Client: The site on this target has a phenylalanine standing out from a helix. What protein is it, and what are we starting from?

Consultant: It is the addiction module toxin RelE from unclassified Candidatus Dependentiae, possibly just one domain. Every structure and outcome here is an in silico prediction, with binding judged by a model's score for the interface.

Client: Here is the target: MSERNSFQNYVITFKASARKELDNLEKFIAFKIDKKLQDLVAGLANVDLKKMQGYVSTYRMRCGDYRIIFEDHRTTITILVIKVGHRKDVYE

And the starting nanobody, numbered sequentially along its chain: QVQLQESGGGLVQAGGSLRLSCAASGNIFSIQAYGWYRQAPGKEREFVAAISFLGITLYADSVKGRFTISRDNAKNTVYLQMNSLKPEDTAVYYCASVNPQYWGQGTQVTVSS

This is the structural model for those sequences.
Amino acid sequence: MSERNSFQNYVITFKASARKELDNLEKFIAFKIDKKLQDLVAGLANVDLKKMQGYVSTYRMRCGDYRIIFEDHRTTITILVIKVGHRKDVYE
Amino acid sequence: QVQLQESGGGLVQAGGSLRLSCAASGNIFSIQAYGWYRQAPGKEREFVAAISFLGITLYADSVKGRFTISRDNAKNTVYLQMNSLKPEDTAVYYCASVNPQYWGQGTQVTVSS
């Protein structure tokens, strides 16, 4: 079992503010982030994840200089993206 | 295994429109994005447009404002609406998946002046 990604078959959802953040990024960057989110829910091992200390079921995914913060909602097999931004604008 | 089937190509006069379709079938759960590429005789295959799973679109500069990519996830189908067609748009158009990459067989678009 891969310890790097246990989100295979999860549904991706967005908090309204996070979807706006994604939509406001340059389109090439937003496209790359979408690809990385799909890699995550495909169960691929090449996704750079960290579980955030001090938070219940919250993870940070890296895509180049960008960070995607999401919650793992296990009961509904759903990730909820709560923040998208450049690493200088997002707490790590 | 994934199969991509293009349709909608044909002969059209300059200034006209065509809508290409690409139906995806097989093990499509791992496909993250789709794109359209084209190849004119004697030229390298070039990027035309792409659409991500969440609907984010990219276009080559030569087609911006004239072409629109869209997708219908319920039908597993990707579309390319081509308006204001020019003879320079004449090419074989290929549907492709992006990561993993699969290719359709292509559909001919011919724009007469």

What does the substitution A33Q do?

Consultant: The binder's Ala33, in CDR1, rests against that phenylalanine, the target's Phe31. The mutant is superior by the score and becomes the current lead. Glutamine keeps the contact and hydrogen-bonds to the Phe31 backbone, which probably outweighs the bond lost between the binder's Gln32 and the target's Asp39.

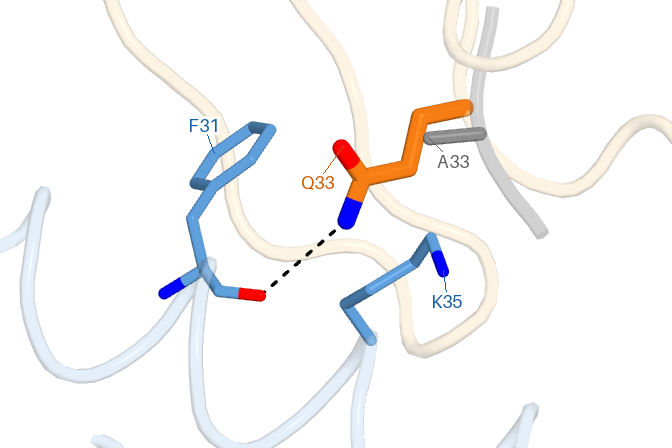
A33Q beside the target's Phe31 and Lys35, with the old side chain gray, the new one orange and target residues blue. Throughout, dashed lines are the polar contacts of just the one model drawn; only those that persist from model to model count as bonds in the text.

Client: What about F53H with T57I?

Consultant: In CDR2, Phe53 lies against the target's Gln38 and bonds through its backbone to Asp34, while Thr57 grazes Lys27 and Phe31. This mutant is predicted to bind far more weakly. Histidine retains Gln38 but loses the Asp34 bond, and both position 57 and the binder's Leu58 leave Phe31. The loop may have shifted, through either substitution.

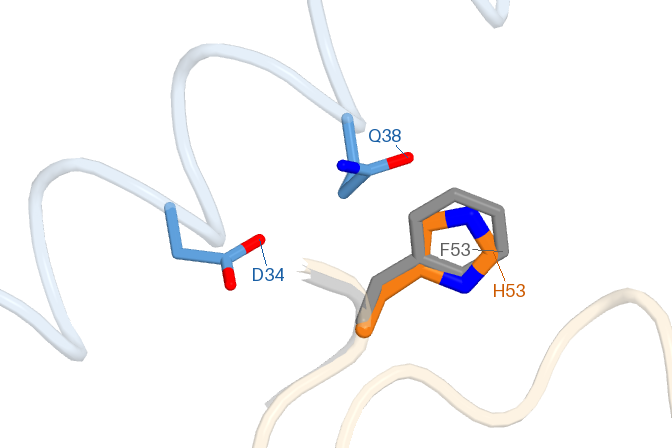
F53H with the target's Asp34 and Gln38.

Client: And S52T with N99H?

Consultant: Ser52 in CDR2 contacts the target's Phe31 and hydrogen-bonds to Asp34; Asn99 in CDR3 leans on Lys35. The pair is predicted to be severely damaging, and no reliable binding arrangement emerges. Threonine's extra methyl might crowd the helix, but the histidine could also be responsible.

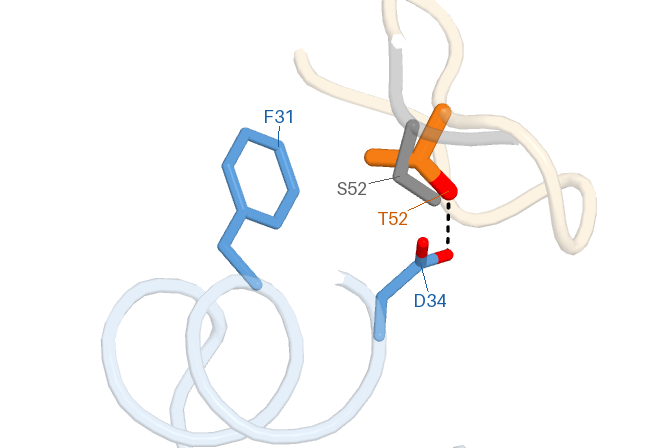
S52T with the target's Phe31 and Asp34.

Client: How does S52G with L54V fare?

Consultant: Ser52 has those same contacts. Leu54 touches the target's Phe14 and Asp34, with backbone bonds to Arg19 and Asp34. The mutant is expected to be a stronger binder, so both substitutions are carried forward. Glycine gives up serine's bond, but the binder's Gln33 now bonds to Asp34. Valine keeps the backbone bonds and nestles among Ile12, Phe14 and Leu37, while the binder's Phe53 gains Leu37 and Val41. Smaller residues may let the loop settle deeper into this hydrophobic patch.

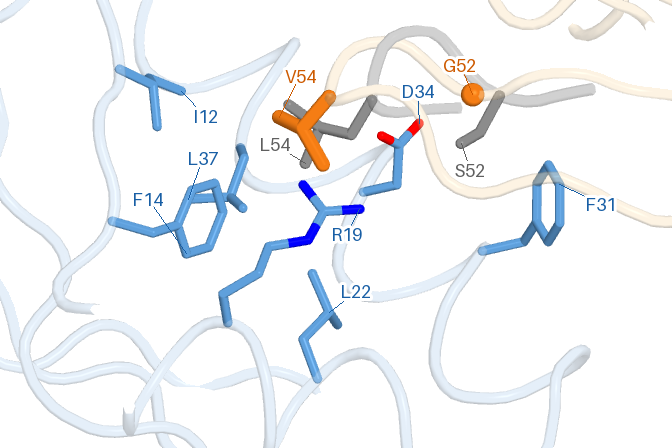
L54V and S52G with the target's Ile12, Phe14, Phe31, Asp34 and Leu37.

Client: What happens with L58G?

Consultant: The binder's Leu58 covers the target's Lys27 and Phe31. The mutant is a much poorer predicted binder. Glycine only brushes Phe31, and the binder's Ile56 loses Asp34. Leucine presumably shields the aromatic ring and lysine's hydrocarbon stem from water.

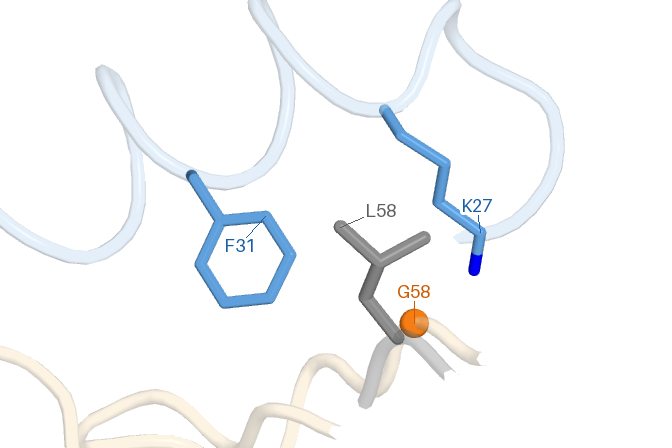
L58G with the target's Lys27 and Phe31.

Client: Take F53W with T57L.

Consultant: Phe53 now spans the target's Leu37, Gln38 and Val41, and Thr57 still skims Lys27 and Phe31. By the score, this mutant is greatly inferior. Tryptophan keeps Gln38, Val41 and the Asp34 backbone bond but misses Leu37, and Leu57 only skims Lys27. The larger ring may fit poorly, though its effect cannot be separated from leucine's.

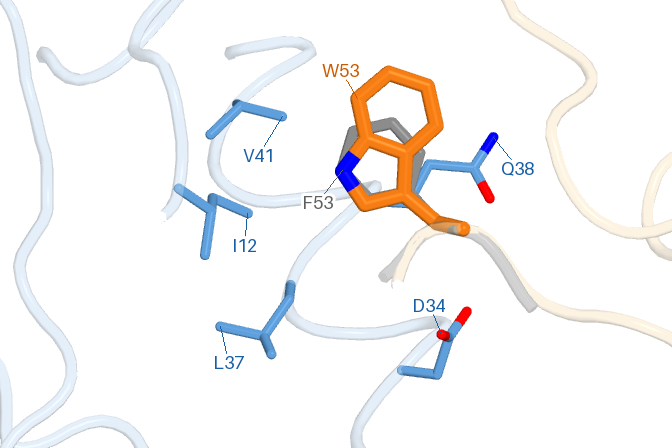
F53W with the target's Asp34, Leu37, Gln38 and Val41.

Client: What of G52K with F53Y?

Consultant: Gly52 lightly touches the target's Phe31 and Asp34, and Phe53 sits as just described. The mutant is expected to be a far weaker binder, with no dependable placement on the target. Lysine probably lacks room, although tyrosine's hydroxyl may contribute.

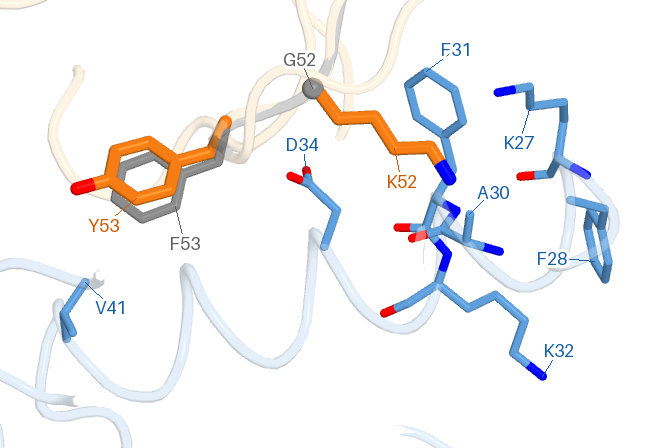
F53Y and G52K laid onto the earlier design's pose, near the target's Phe31, Asp34 and Val41.

Client: And S30N with I56L?

Consultant: Ser30 in CDR1 just reaches the target's Gln38, while Ile56 lies across Leu22, Ala30, Phe31 and Asp34. The pair is predicted to be tolerated, with essentially no change, and the current lead stays. Asparagine adds hydrogen bonds to Gln38, and leucine keeps all of isoleucine's partners. Exposed hydrogen bonds often gain little, since they replace bonds to water.

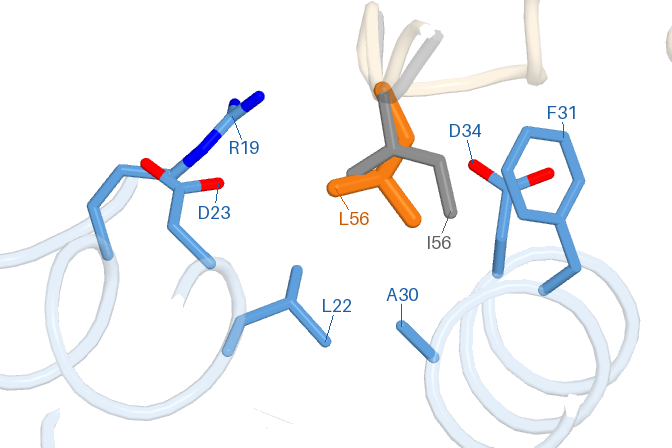
I56L with the target's Leu22, Ala30, Phe31 and Asp34.

Client: What does I31P do?

Consultant: The binder's Ile31, in CDR1, has only a glancing contact with the target's Gln38. The substitution is predicted to be advantageous and joins the current lead. Proline makes no lasting contact, but the binder's Thr57 gains a backbone bond to Lys27. Any benefit looks indirect, perhaps through loop shape.

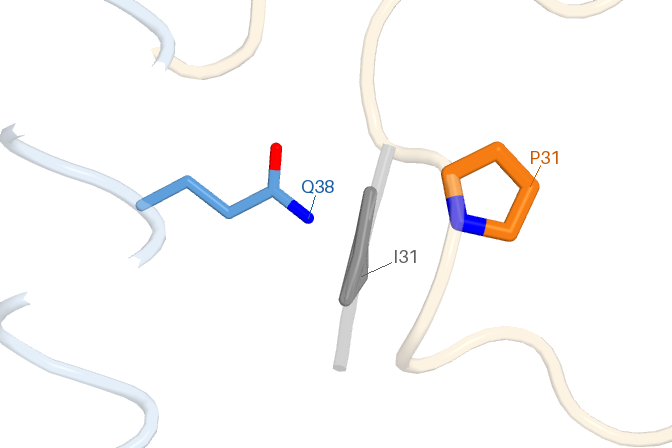
I31P with the target's Gln38.

Client: How about G52R?

Consultant: Gly52 sits just off the target's Phe31 and Asp34. The mutant is predicted to bind much more weakly, and no convincing complex forms. Arginine could in principle pair with Asp34, but the gap seems too narrow to admit it.

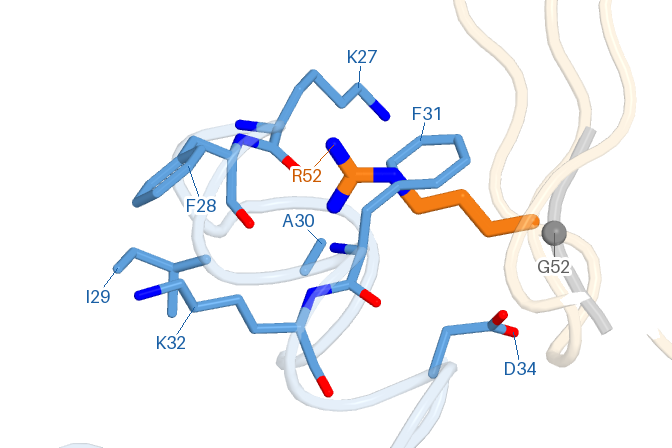
G52R laid onto the earlier design's pose, near the target's Ala30, Phe31 and Asp34.

Client: And V54L?

Consultant: Val54 fits among the target's Ile12, Phe14 and Leu37. Restoring leucine gives a far poorer predicted binder. It keeps its backbone bonds but trades Ile12 for Asp34, and the binder's Thr57 loses its Lys27 bond. This isolates valine's value when position 52 is glycine, and suggests that the hollow suits a shorter side chain.

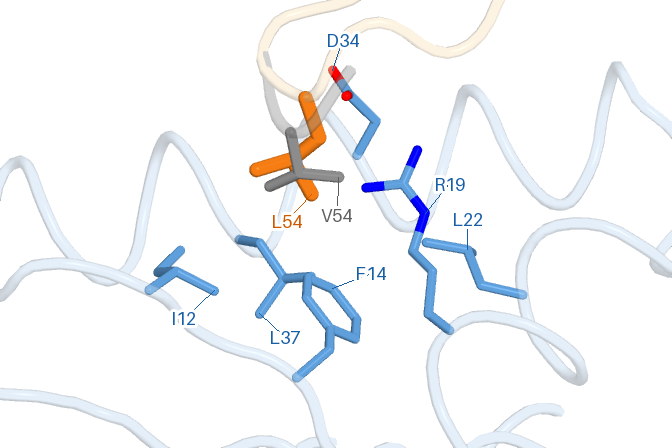
V54L with the target's Ile12, Phe14, Asp34 and Leu37.

Client: What comes of F53T?

Consultant: Phe53 rests on the target's Leu37, Gln38 and Val41. The mutant is inferior by the score. Threonine keeps the Asp34 backbone bond and adds a hydrogen bond to Gln38, but reaches neither Leu37 nor Val41, and the Thr57 bond goes too. A polar contact apparently cannot replace the ring's hydrophobic coverage.

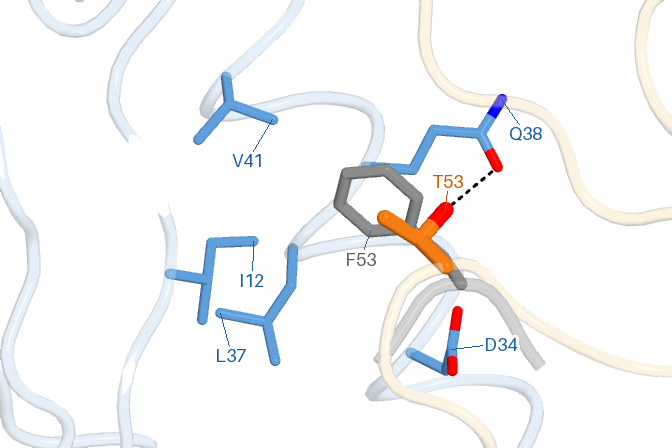
F53T with the target's Leu37, Gln38 and Val41.

Client: Consider P31I with P100A.

Consultant: Neither of these binder prolines, in CDR1 and CDR3, keeps contact with the target. The mutant is predicted to bind more tightly and becomes the current lead. Ile31 grazes Gln38 again, and Ala100 makes no consistent contact. Only P100A distinguishes this mutant from the lead before I31P, which it also surpasses, so alanine seems to help. The contacts do not explain why.

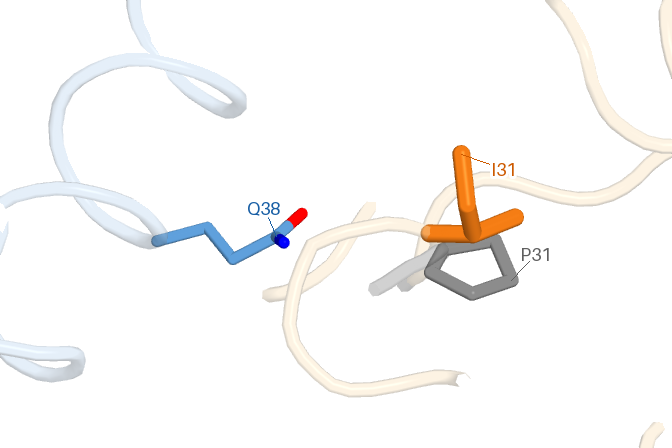
P31I with the target's Gln38.

Client: What about V54I with T57S?

Consultant: Val54 occupies the hollow of the target's Ile12, Phe14 and Leu37, and Thr57 bonds through its backbone to Lys27. The pair is predicted to be highly damaging. Isoleucine loses Ile12 and Leu37, serine loses Lys27, and the binder's Ile56 leaves Asp34. Like leucine, isoleucine may be too large, though serine could share the blame.

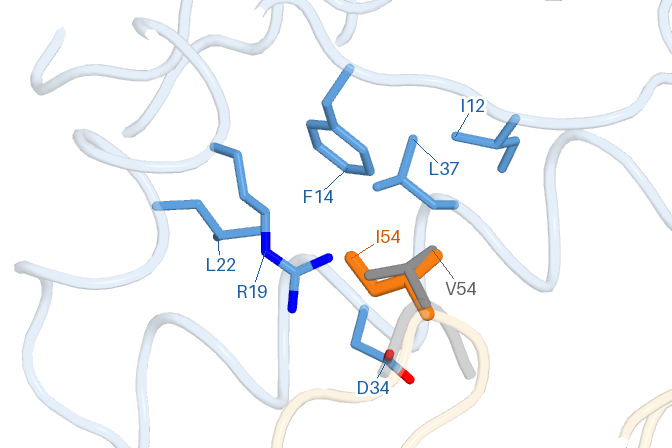
V54I with the target's Ile12, Phe14, Asp34 and Leu37.

Client: And I56D?

Consultant: The binder's Ile56 bridges the target's Leu22, Ala30, Phe31 and Asp34. The mutant is expected to be a much weaker binder and finds no trustworthy orientation. Aspartate would bury a charge on a largely nonpolar surface beside the like-charged Asp34, which may explain why it differs so from leucine.

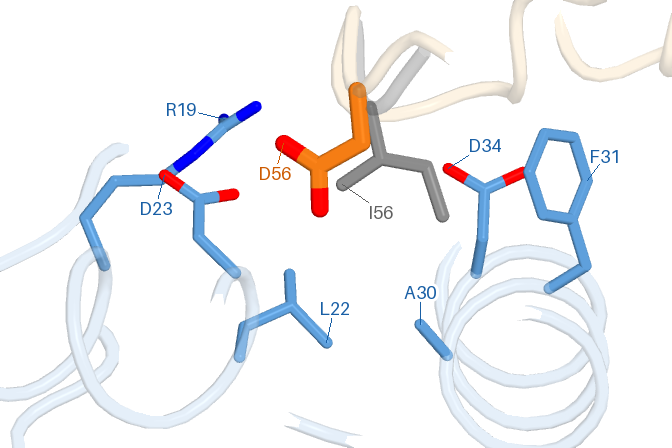
I56D laid onto the earlier design's pose, near the target's Leu22, Ala30, Phe31 and Asp34.

Client: How does G52L fare?

Consultant: Gly52 remains in faint contact with the target's Phe31 and Asp34. The mutant is far inferior by the score, with no credible docked structure. Since uncharged leucine fares as badly as arginine, bulk is the likelier problem.

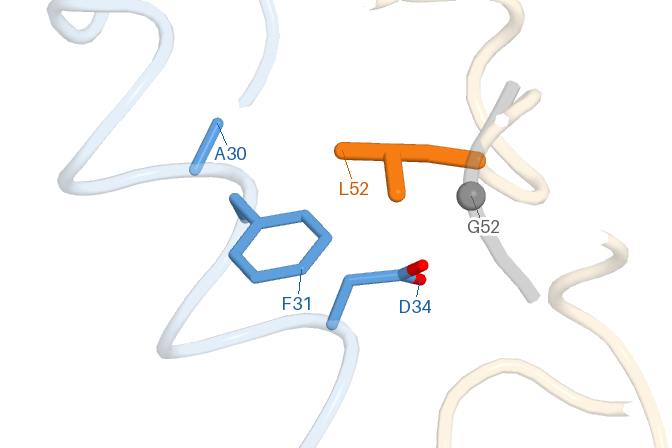
G52L with the target's Ala30, Phe31 and Asp34.

Client: Which design is best overall?

Consultant: The one carrying A33Q, S52G, L54V and P100A. It is predicted to bind far more tightly than the start, with a confidently modelled interface.

Its sequence is: QVQLQESGGGLVQAGGSLRLSCAASGNIFSIQQYGWYRQAPGKEREFVAAIGFVGITLYADSVKGRFTISRDNAKNTVYLQMNSLKPEDTAVYYCASVNAQYWGQGTQVTVSS

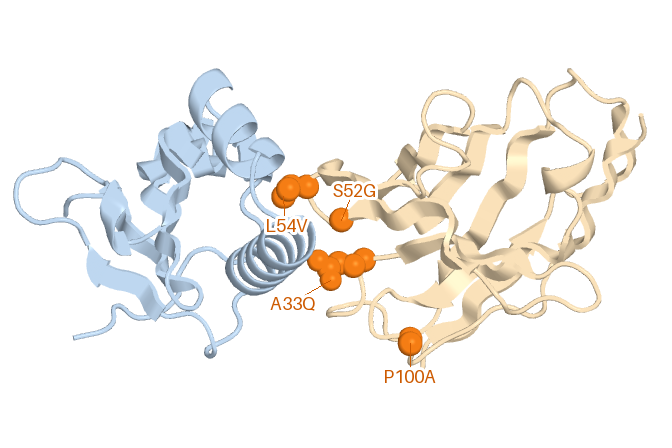
The final complex, with the target pale blue, the binder pale orange and side chains that differ from the start as orange spheres.

Client: So what does this target want from a binder?

Consultant: The predictions favor a closely fitted CDR2, its backbone bonded to the target's Arg19, Lys27 and Asp34. On the binder, they favor phenylalanine at 53 over Leu37 and Val41, and compact valine at 54 among Ile12, Phe14 and Leu37. Aliphatic side chains at 56 and 58 flank the target's Phe31, and glutamine at 33 bonds to its backbone and to Asp34. Position 52 does best tiny, although glycine's advantage over serine is never isolated. Alanine at 100 appears to help indirectly.

They disfavor bulk at 52, anything larger than valine at 54, a negative charge at 56, and removing the hydrophobic cover at 53 or 58. Added hydrogen bonds to the target's Gln38 bring no evident predicted gain.